The target is ribonuclease VapC from Actinomycetota, a member of a family of RNA-cleaving toxins, and the sequence shown may be just one domain of it.

Target sequence: MAGDPAARRAYLDASAAVKLVLVEPESATLRAFLEPMATMSSSELLKAELVRAVRRRAEAVEWSRGRLLDKATELLDVMDLFTLDGAVFSLAGHLDPVSVRALDALHVATALQVAPLRAFVSYDRRQLDAARRAGLSTVSPGAEAA

The starting design is a 70-residue helical minibinder: MEVTREDAERLWAKYADFYLIILRRYGEAAADELSAFAGLFDDPEEFAREFVKKYPQWREGLEEALRRLR

The site on the target combines V21 and the adjoining L22–P25 loop with a mostly helical stretch that includes R57, A58, A60, V61, W63, S64, R67, L68 and K71. All structures and outcomes here are computed predictions, and none has been checked by experiment. Every edit is to the binder, and each mutant is compared with the parent, the best design up to that point.

## Mutant 1: A36G

Up, down, or flat: binding after A36G?

Result: Down, by prediction. A36, in the binder's third helix, rests against the target's A58 and V61, whereas the glycine mutant has no reliable pose. Glycine removes the methyl group and favors helices less, and either could be responsible.

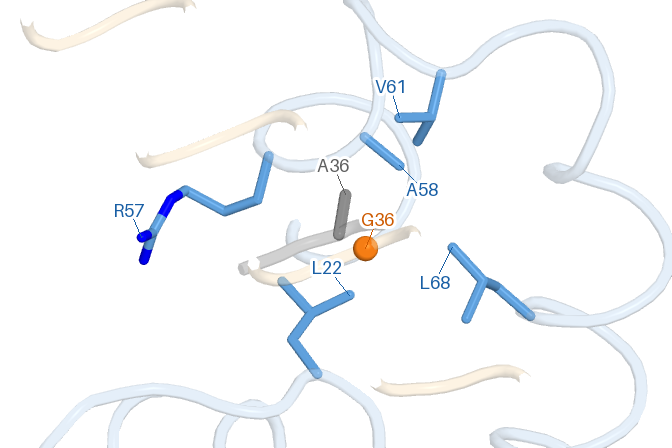
A36G near the target's A58 and V61, with the old side chain gray, the new one orange and target residues blue. In every panel, a dashed line is a polar contact in that particular model; the discussion ignores those that don't recur across predictions.

## Mutant 2: A38E

Is it true that A38E would leave binding to the target unaffected?

Result: No, predicted binding would drop sharply. A38, also in helix 3, lies against the target's V23, and with glutamate no convincing complex forms. A long, charged side chain probably fits poorly against this nonpolar neighbor.

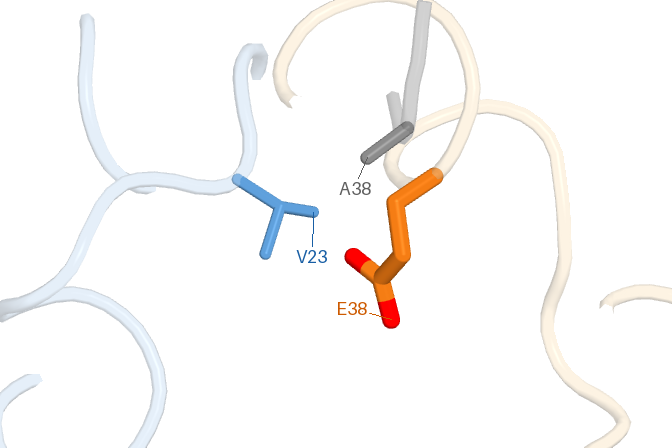
A38E beside the target's V23.

## Mutant 3: G39L+L40I

What's the binding outcome of G39L+L40I?

Result: A predicted reduction. At the end of helix 3, the parent's G39 backbone hydrogen-bonds to the target's K71, while L40 nestles among W63, S64, R67 and L68. The mutant docks differently: L39 meets the target's F89, A102 and L106, and I40 has no lasting contact. Either edit could drive the move.

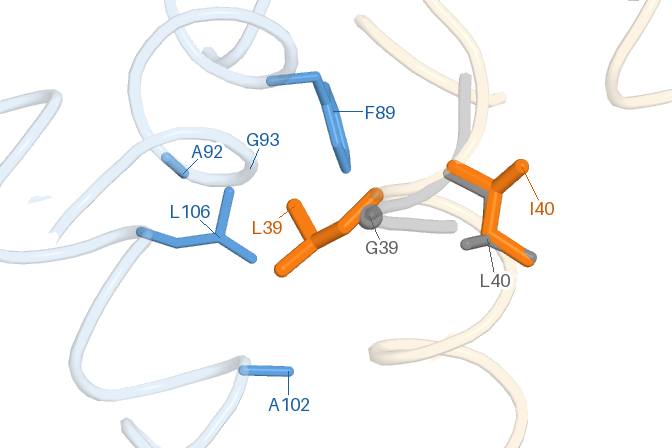
G39L+L40I near the target's F89, A102 and L106, with the parent superimposed on the mutant's pose.

## Mutant 4: F37V

Up, down, or flat: binding after F37V?

Result: Flat, in the model. Phenylalanine and valine both reach the target's W63 from helix 3, so an aromatic ring seems unnecessary here. The parent keeps F37.

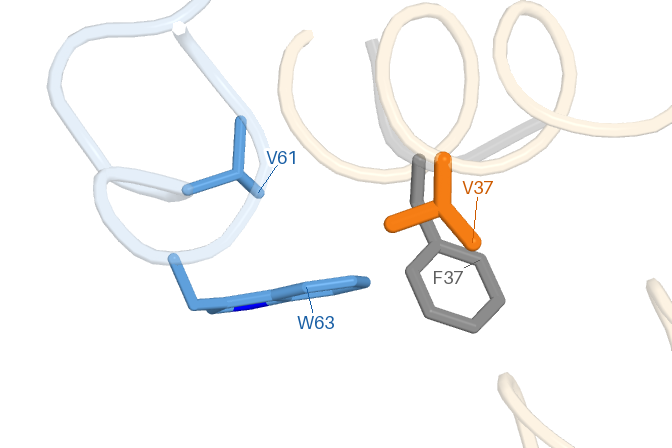
F37V with the target's V61 and W63.

## Mutant 5: Y19E+E33Q

Is it true that Y19E+E33Q would leave binding to the target unaffected?

Result: No, binding is expected to fall steeply. Y19 in helix 2 covers the target's P25, and E33 in helix 3 touches its A60. The mutant cannot be placed with confidence. Aromatic rings stack well on proline, so losing the tyrosine is a plausible cause, but the edits are not tested separately.

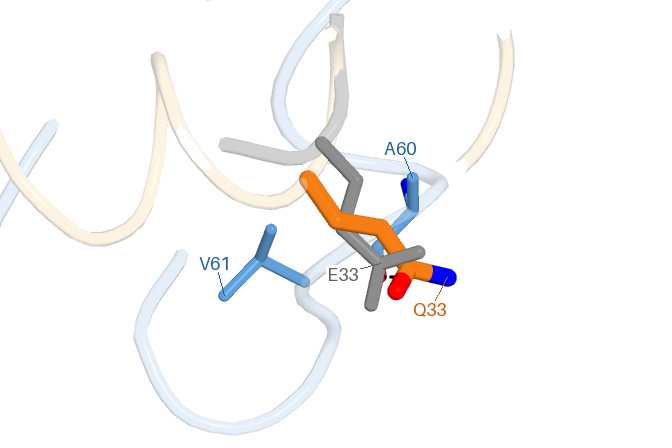
The E33Q edit near the target's A60 and V61.

## Mutant 6: S35Y+A36Y

What's the binding outcome of S35Y+A36Y?

Result: A large predicted reduction. In the parent, S35 of helix 3 hydrogen-bonds to the backbone of the target's V23, and A36 sits against A58 and V61. The mutant finds no dependable pose. Tyrosines probably crowd this close approach, though the blame cannot be divided between them.

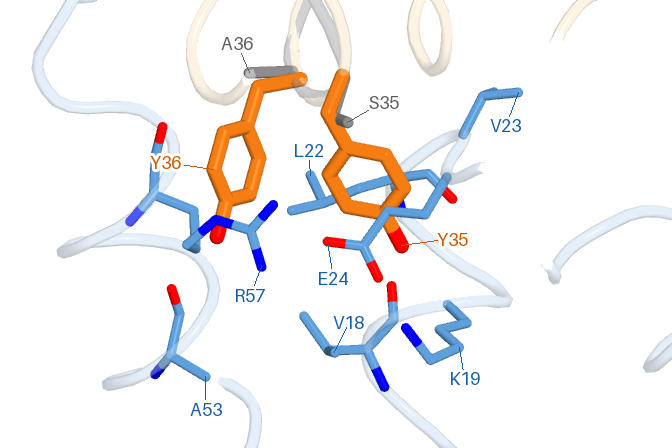
S35Y+A36Y superimposed on the parent's pose, near the target's L22, V23 and R57.

## Mutant 7: S35Q

Up, down, or flat: binding after S35Q?

Result: Far down, as modelled. S35 bonds to the target's V23 backbone through both its own backbone and its hydroxyl. Glutamine can also form hydrogen bonds, yet it gives no trustworthy pose, suggesting that serine's short reach matters.

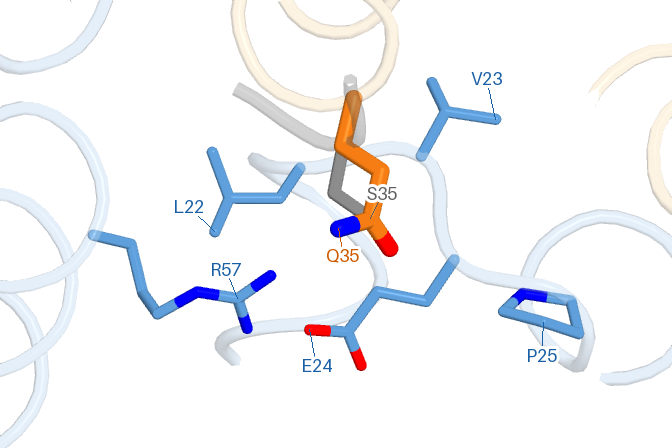
S35Q beside the target's L22–P25 loop and R57.

## Mutant 8: K54R

Is it true that K54R would leave binding to the target unaffected?

Result: No, predicted binding would rise. Both lysine and arginine contact the target's W63 from helix 4. Arginine's flat guanidinium group may lie better against the indole ring, although the contacts alone show no difference. K54R is carried forward.

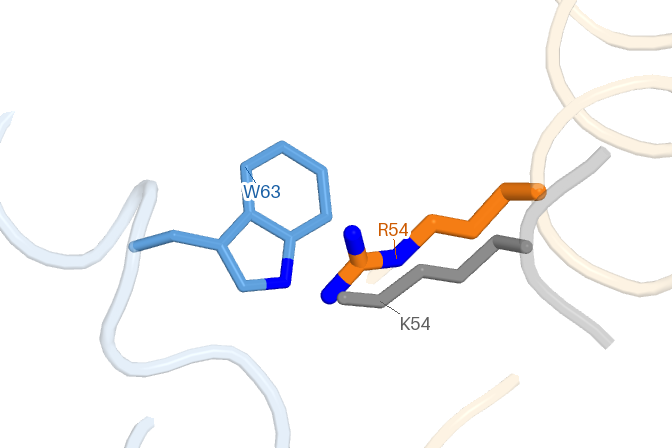
K54R next to the target's W63.

## Mutant 9: A36V

What's the binding outcome of A36V?

Result: A predicted improvement. In the current parent, A36 touches only the target's V61. Valine keeps that contact and also reaches R57. Together with the drop for glycine, this suggests a small space that rewards a little more nonpolar bulk. A36V joins K54R in the parent.

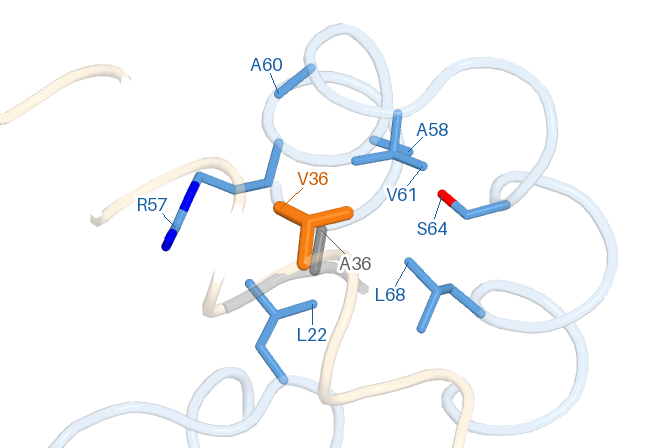
A36V among target residues including R57, A58 and V61.

## Mutant 10: Y19W+Y55V

Up, down, or flat: binding after Y19W+Y55V?

Result: Down, the model says. Tryptophan at 19 still lies on the target's P25. Y55, in a binder loop, only grazes the target's V61, and valine loses that touch. The binder's V36 picks up the target's L22, but this evidently does not compensate. Either edit could account for the drop.

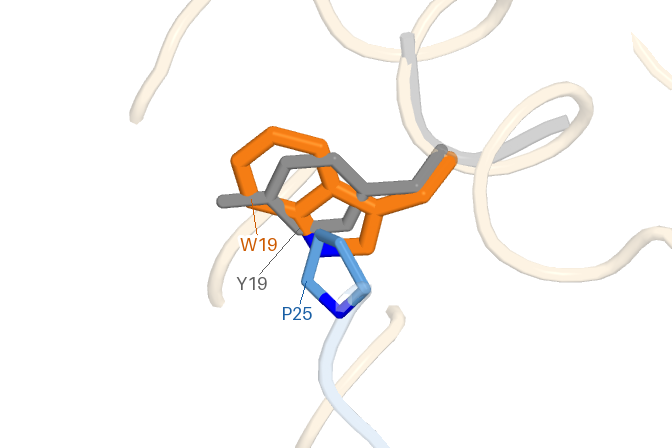
The Y19W edit beside the target's P25.

## Mutant 11: Y15F

Is it true that Y15F would leave binding to the target unaffected?

Result: No, computed binding would drop. Y15 in helix 2 leans on the target's V23 and E24 and hydrogen-bonds to the V23 backbone. Phenylalanine preserves the packing but lacks the hydroxyl, so the lost hydrogen bond is the likely cost.

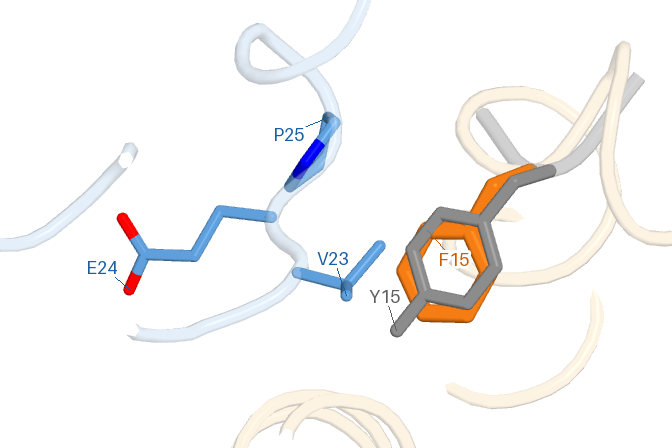
Y15F with the target's V23, E24 and P25.

## Mutant 12: S35F

What's the binding outcome of S35F?

Result: A severe reduction is predicted. Serine's hydrogen bonding to the target's V23 gives way to a complex with no credible pose. Polar glutamine and nonpolar phenylalanine each do this alone, as does tyrosine alongside A36Y, which points to tight space at position 35.

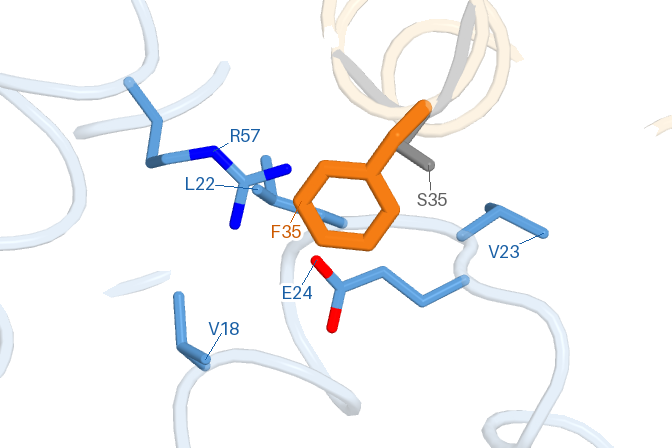
S35F superimposed on the parent's pose, near the target's L22, V23 and E24.

## Mutant 13: D32S

Up, down, or flat: binding after D32S?

Result: Up, by prediction. D32 in helix 3 forms a salt bridge with the target's R57 in the starting design, but only brushes it in the current parent. Serine makes a hydrogen bond to R57. A well-placed neutral group may be worth more than a charge that hardly engages. D32S is kept.

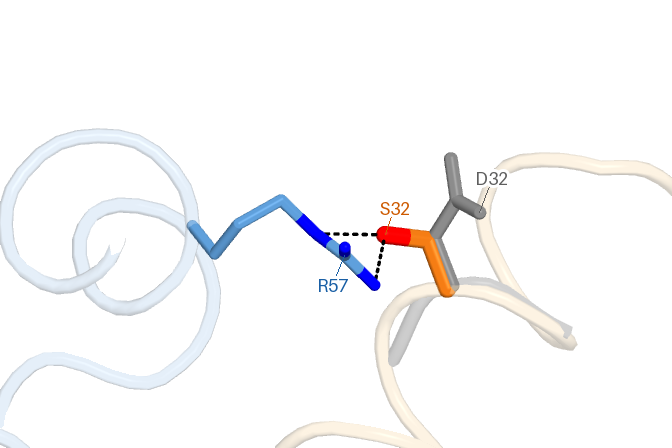
D32S beside the target's R57.

## Mutant 14: L20E+V52A

Is it true that L20E+V52A would leave binding to the target unaffected?

Result: No, binding is expected to rise. Neither position 20 in helix 2 nor position 52 in helix 4 holds a steady contact with the target, before or after. The binder's E33 gains a contact with the target's A60, but that hardly explains the result. The effect may be indirect, and neither edit can be credited alone. Both enter the parent.

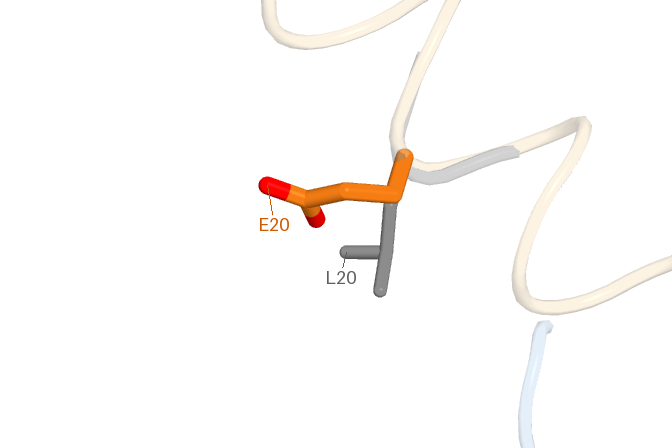
The L20E edit, with no target residue near enough to show.

## Mutant 15: K53R

What's the binding outcome of K53R?

Result: No meaningful shift is predicted. This helix 4 position keeps its positive charge and stays clear of the target. Neighboring R54 regains its contact with the target's W63, which has lapsed in the parent, without evident benefit. K53 stays.

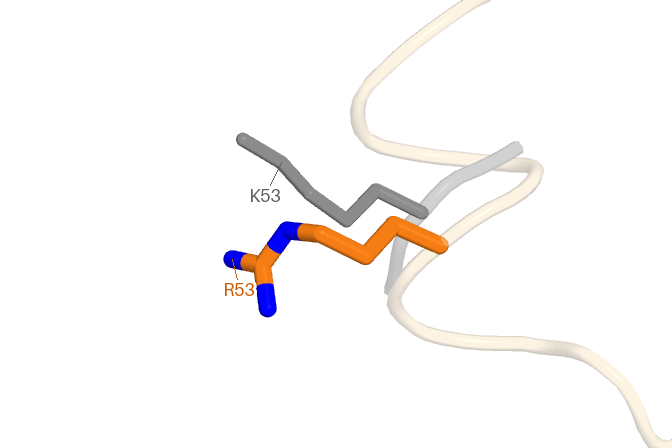
K53R, with no target residue close by.

## Mutant 16: R49Q

Up, down, or flat: binding after R49Q?

Result: Flat, as computed. Neither arginine nor glutamine engages the target from this part of helix 4. Elsewhere, R54 picks up the target's W63 and E33 lets go of its A60, so these contacts seem to come and go with little consequence. The parent is unchanged.

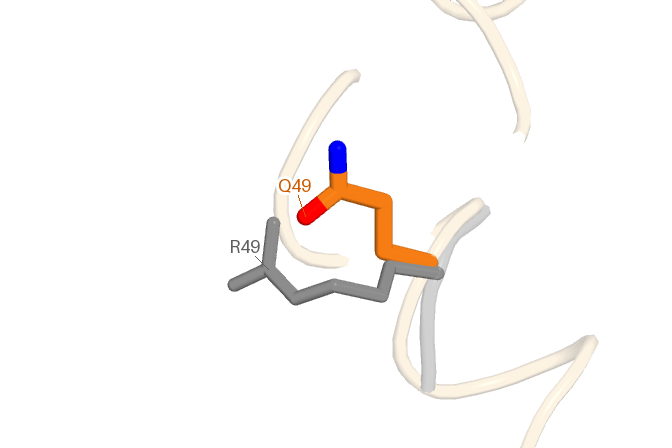
R49Q, with no target residue within drawing range.

## Mutant 17: E33R+Y55S

Is it true that E33R+Y55S would leave binding to the target unaffected?

Result: No, modelled binding would drop greatly. Arginine at 33 touches the target's A60 and V61 just as glutamate does, serine at 55 loses tyrosine's faint contact with V61, and R54 meets W63. These small changes do not explain so large a fall. A positive charge near the target's R57 may be unfavorable, or Y55 may support the binder's fold, but the pair cannot tell us which.

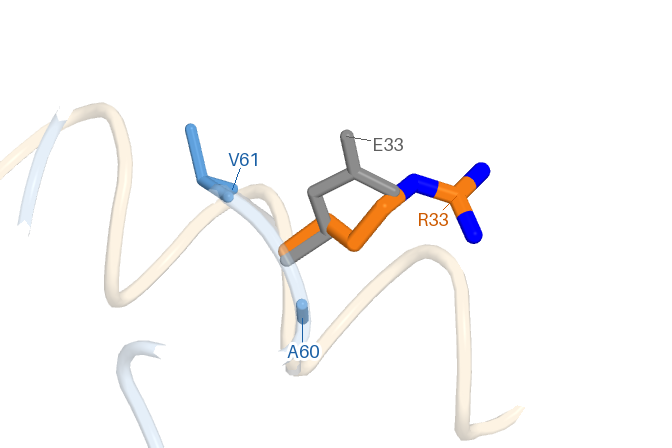
The E33R edit near the target's A60 and V61.

## Mutant 18: E33D+L40F

What's the binding outcome of E33D+L40F?

Result: A large predicted reduction. The shorter aspartate keeps the target's V61 but loses A60. F40 retains leucine's partners, W63, S64, R67 and L68, and adds a backbone hydrogen bond to R67, while V36 gains the target's A58. The added contacts therefore do not ensure a better fit. The ring may be too bulky or the aspartate too short, and neither is isolated.

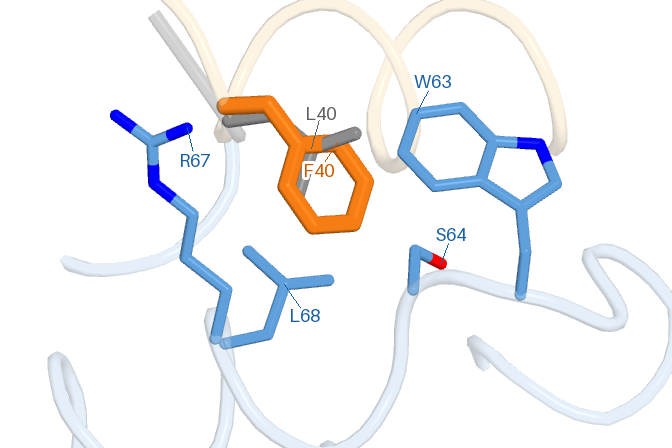
The L40F edit among the target's W63, S64, R67 and L68.

## What this target wants

The best design is mutant 14, which carries L20E+D32S+A36V+V52A+K54R. It is predicted to bind far better than the starting design, with a confidently modelled interface.

Final sequence: MEVTREDAERLWAKYADFYEIILRRYGEAAASELSVFAGLFDDPEEFAREFAKRYPQWREGLEEALRRLR

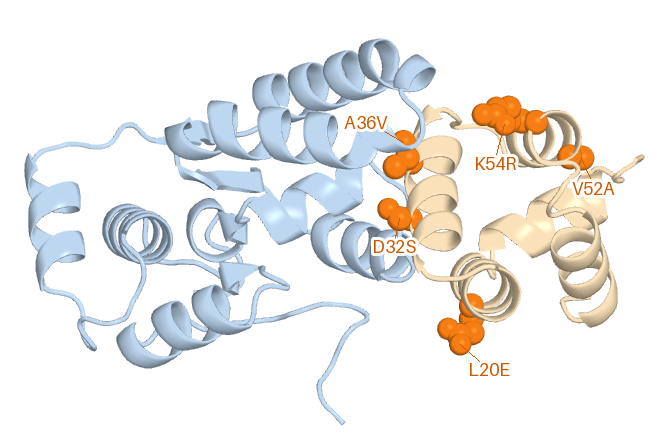
The final complex, with the target pale blue, the binder pale orange and the side chains that differ from the start as orange spheres.

The predictions favor a close grip on the target's V23–P25 loop. The binder's Y15 and S35 hydrogen-bond to the V23 backbone, W12 and A38 rest against V23, and A16 and Y19 cover P25. Keep the tyrosine hydroxyl at 15, the small serine at 35 and alanine at 38.

Along the target's helical stretch, the predictions favor serine at 32 to bond with R57, valine at 36 to fit against R57 and V61, and arginine over lysine at 54 near W63. Position 37 accepts either phenylalanine or valine against W63. G39 bonds to K71 through its backbone, and L40 sits among W63, S64, R67 and L68. Leaving these two alone is the cautious choice, as it is for Y19, E33 and Y55, although all are changed only in pairs. Away from the interface, L20E+V52A helps as a pair, while the edits at 49 and 53 make little difference.

The predictions argue against larger side chains at 35, glycine at 36, glutamate at 38 and phenylalanine at 15.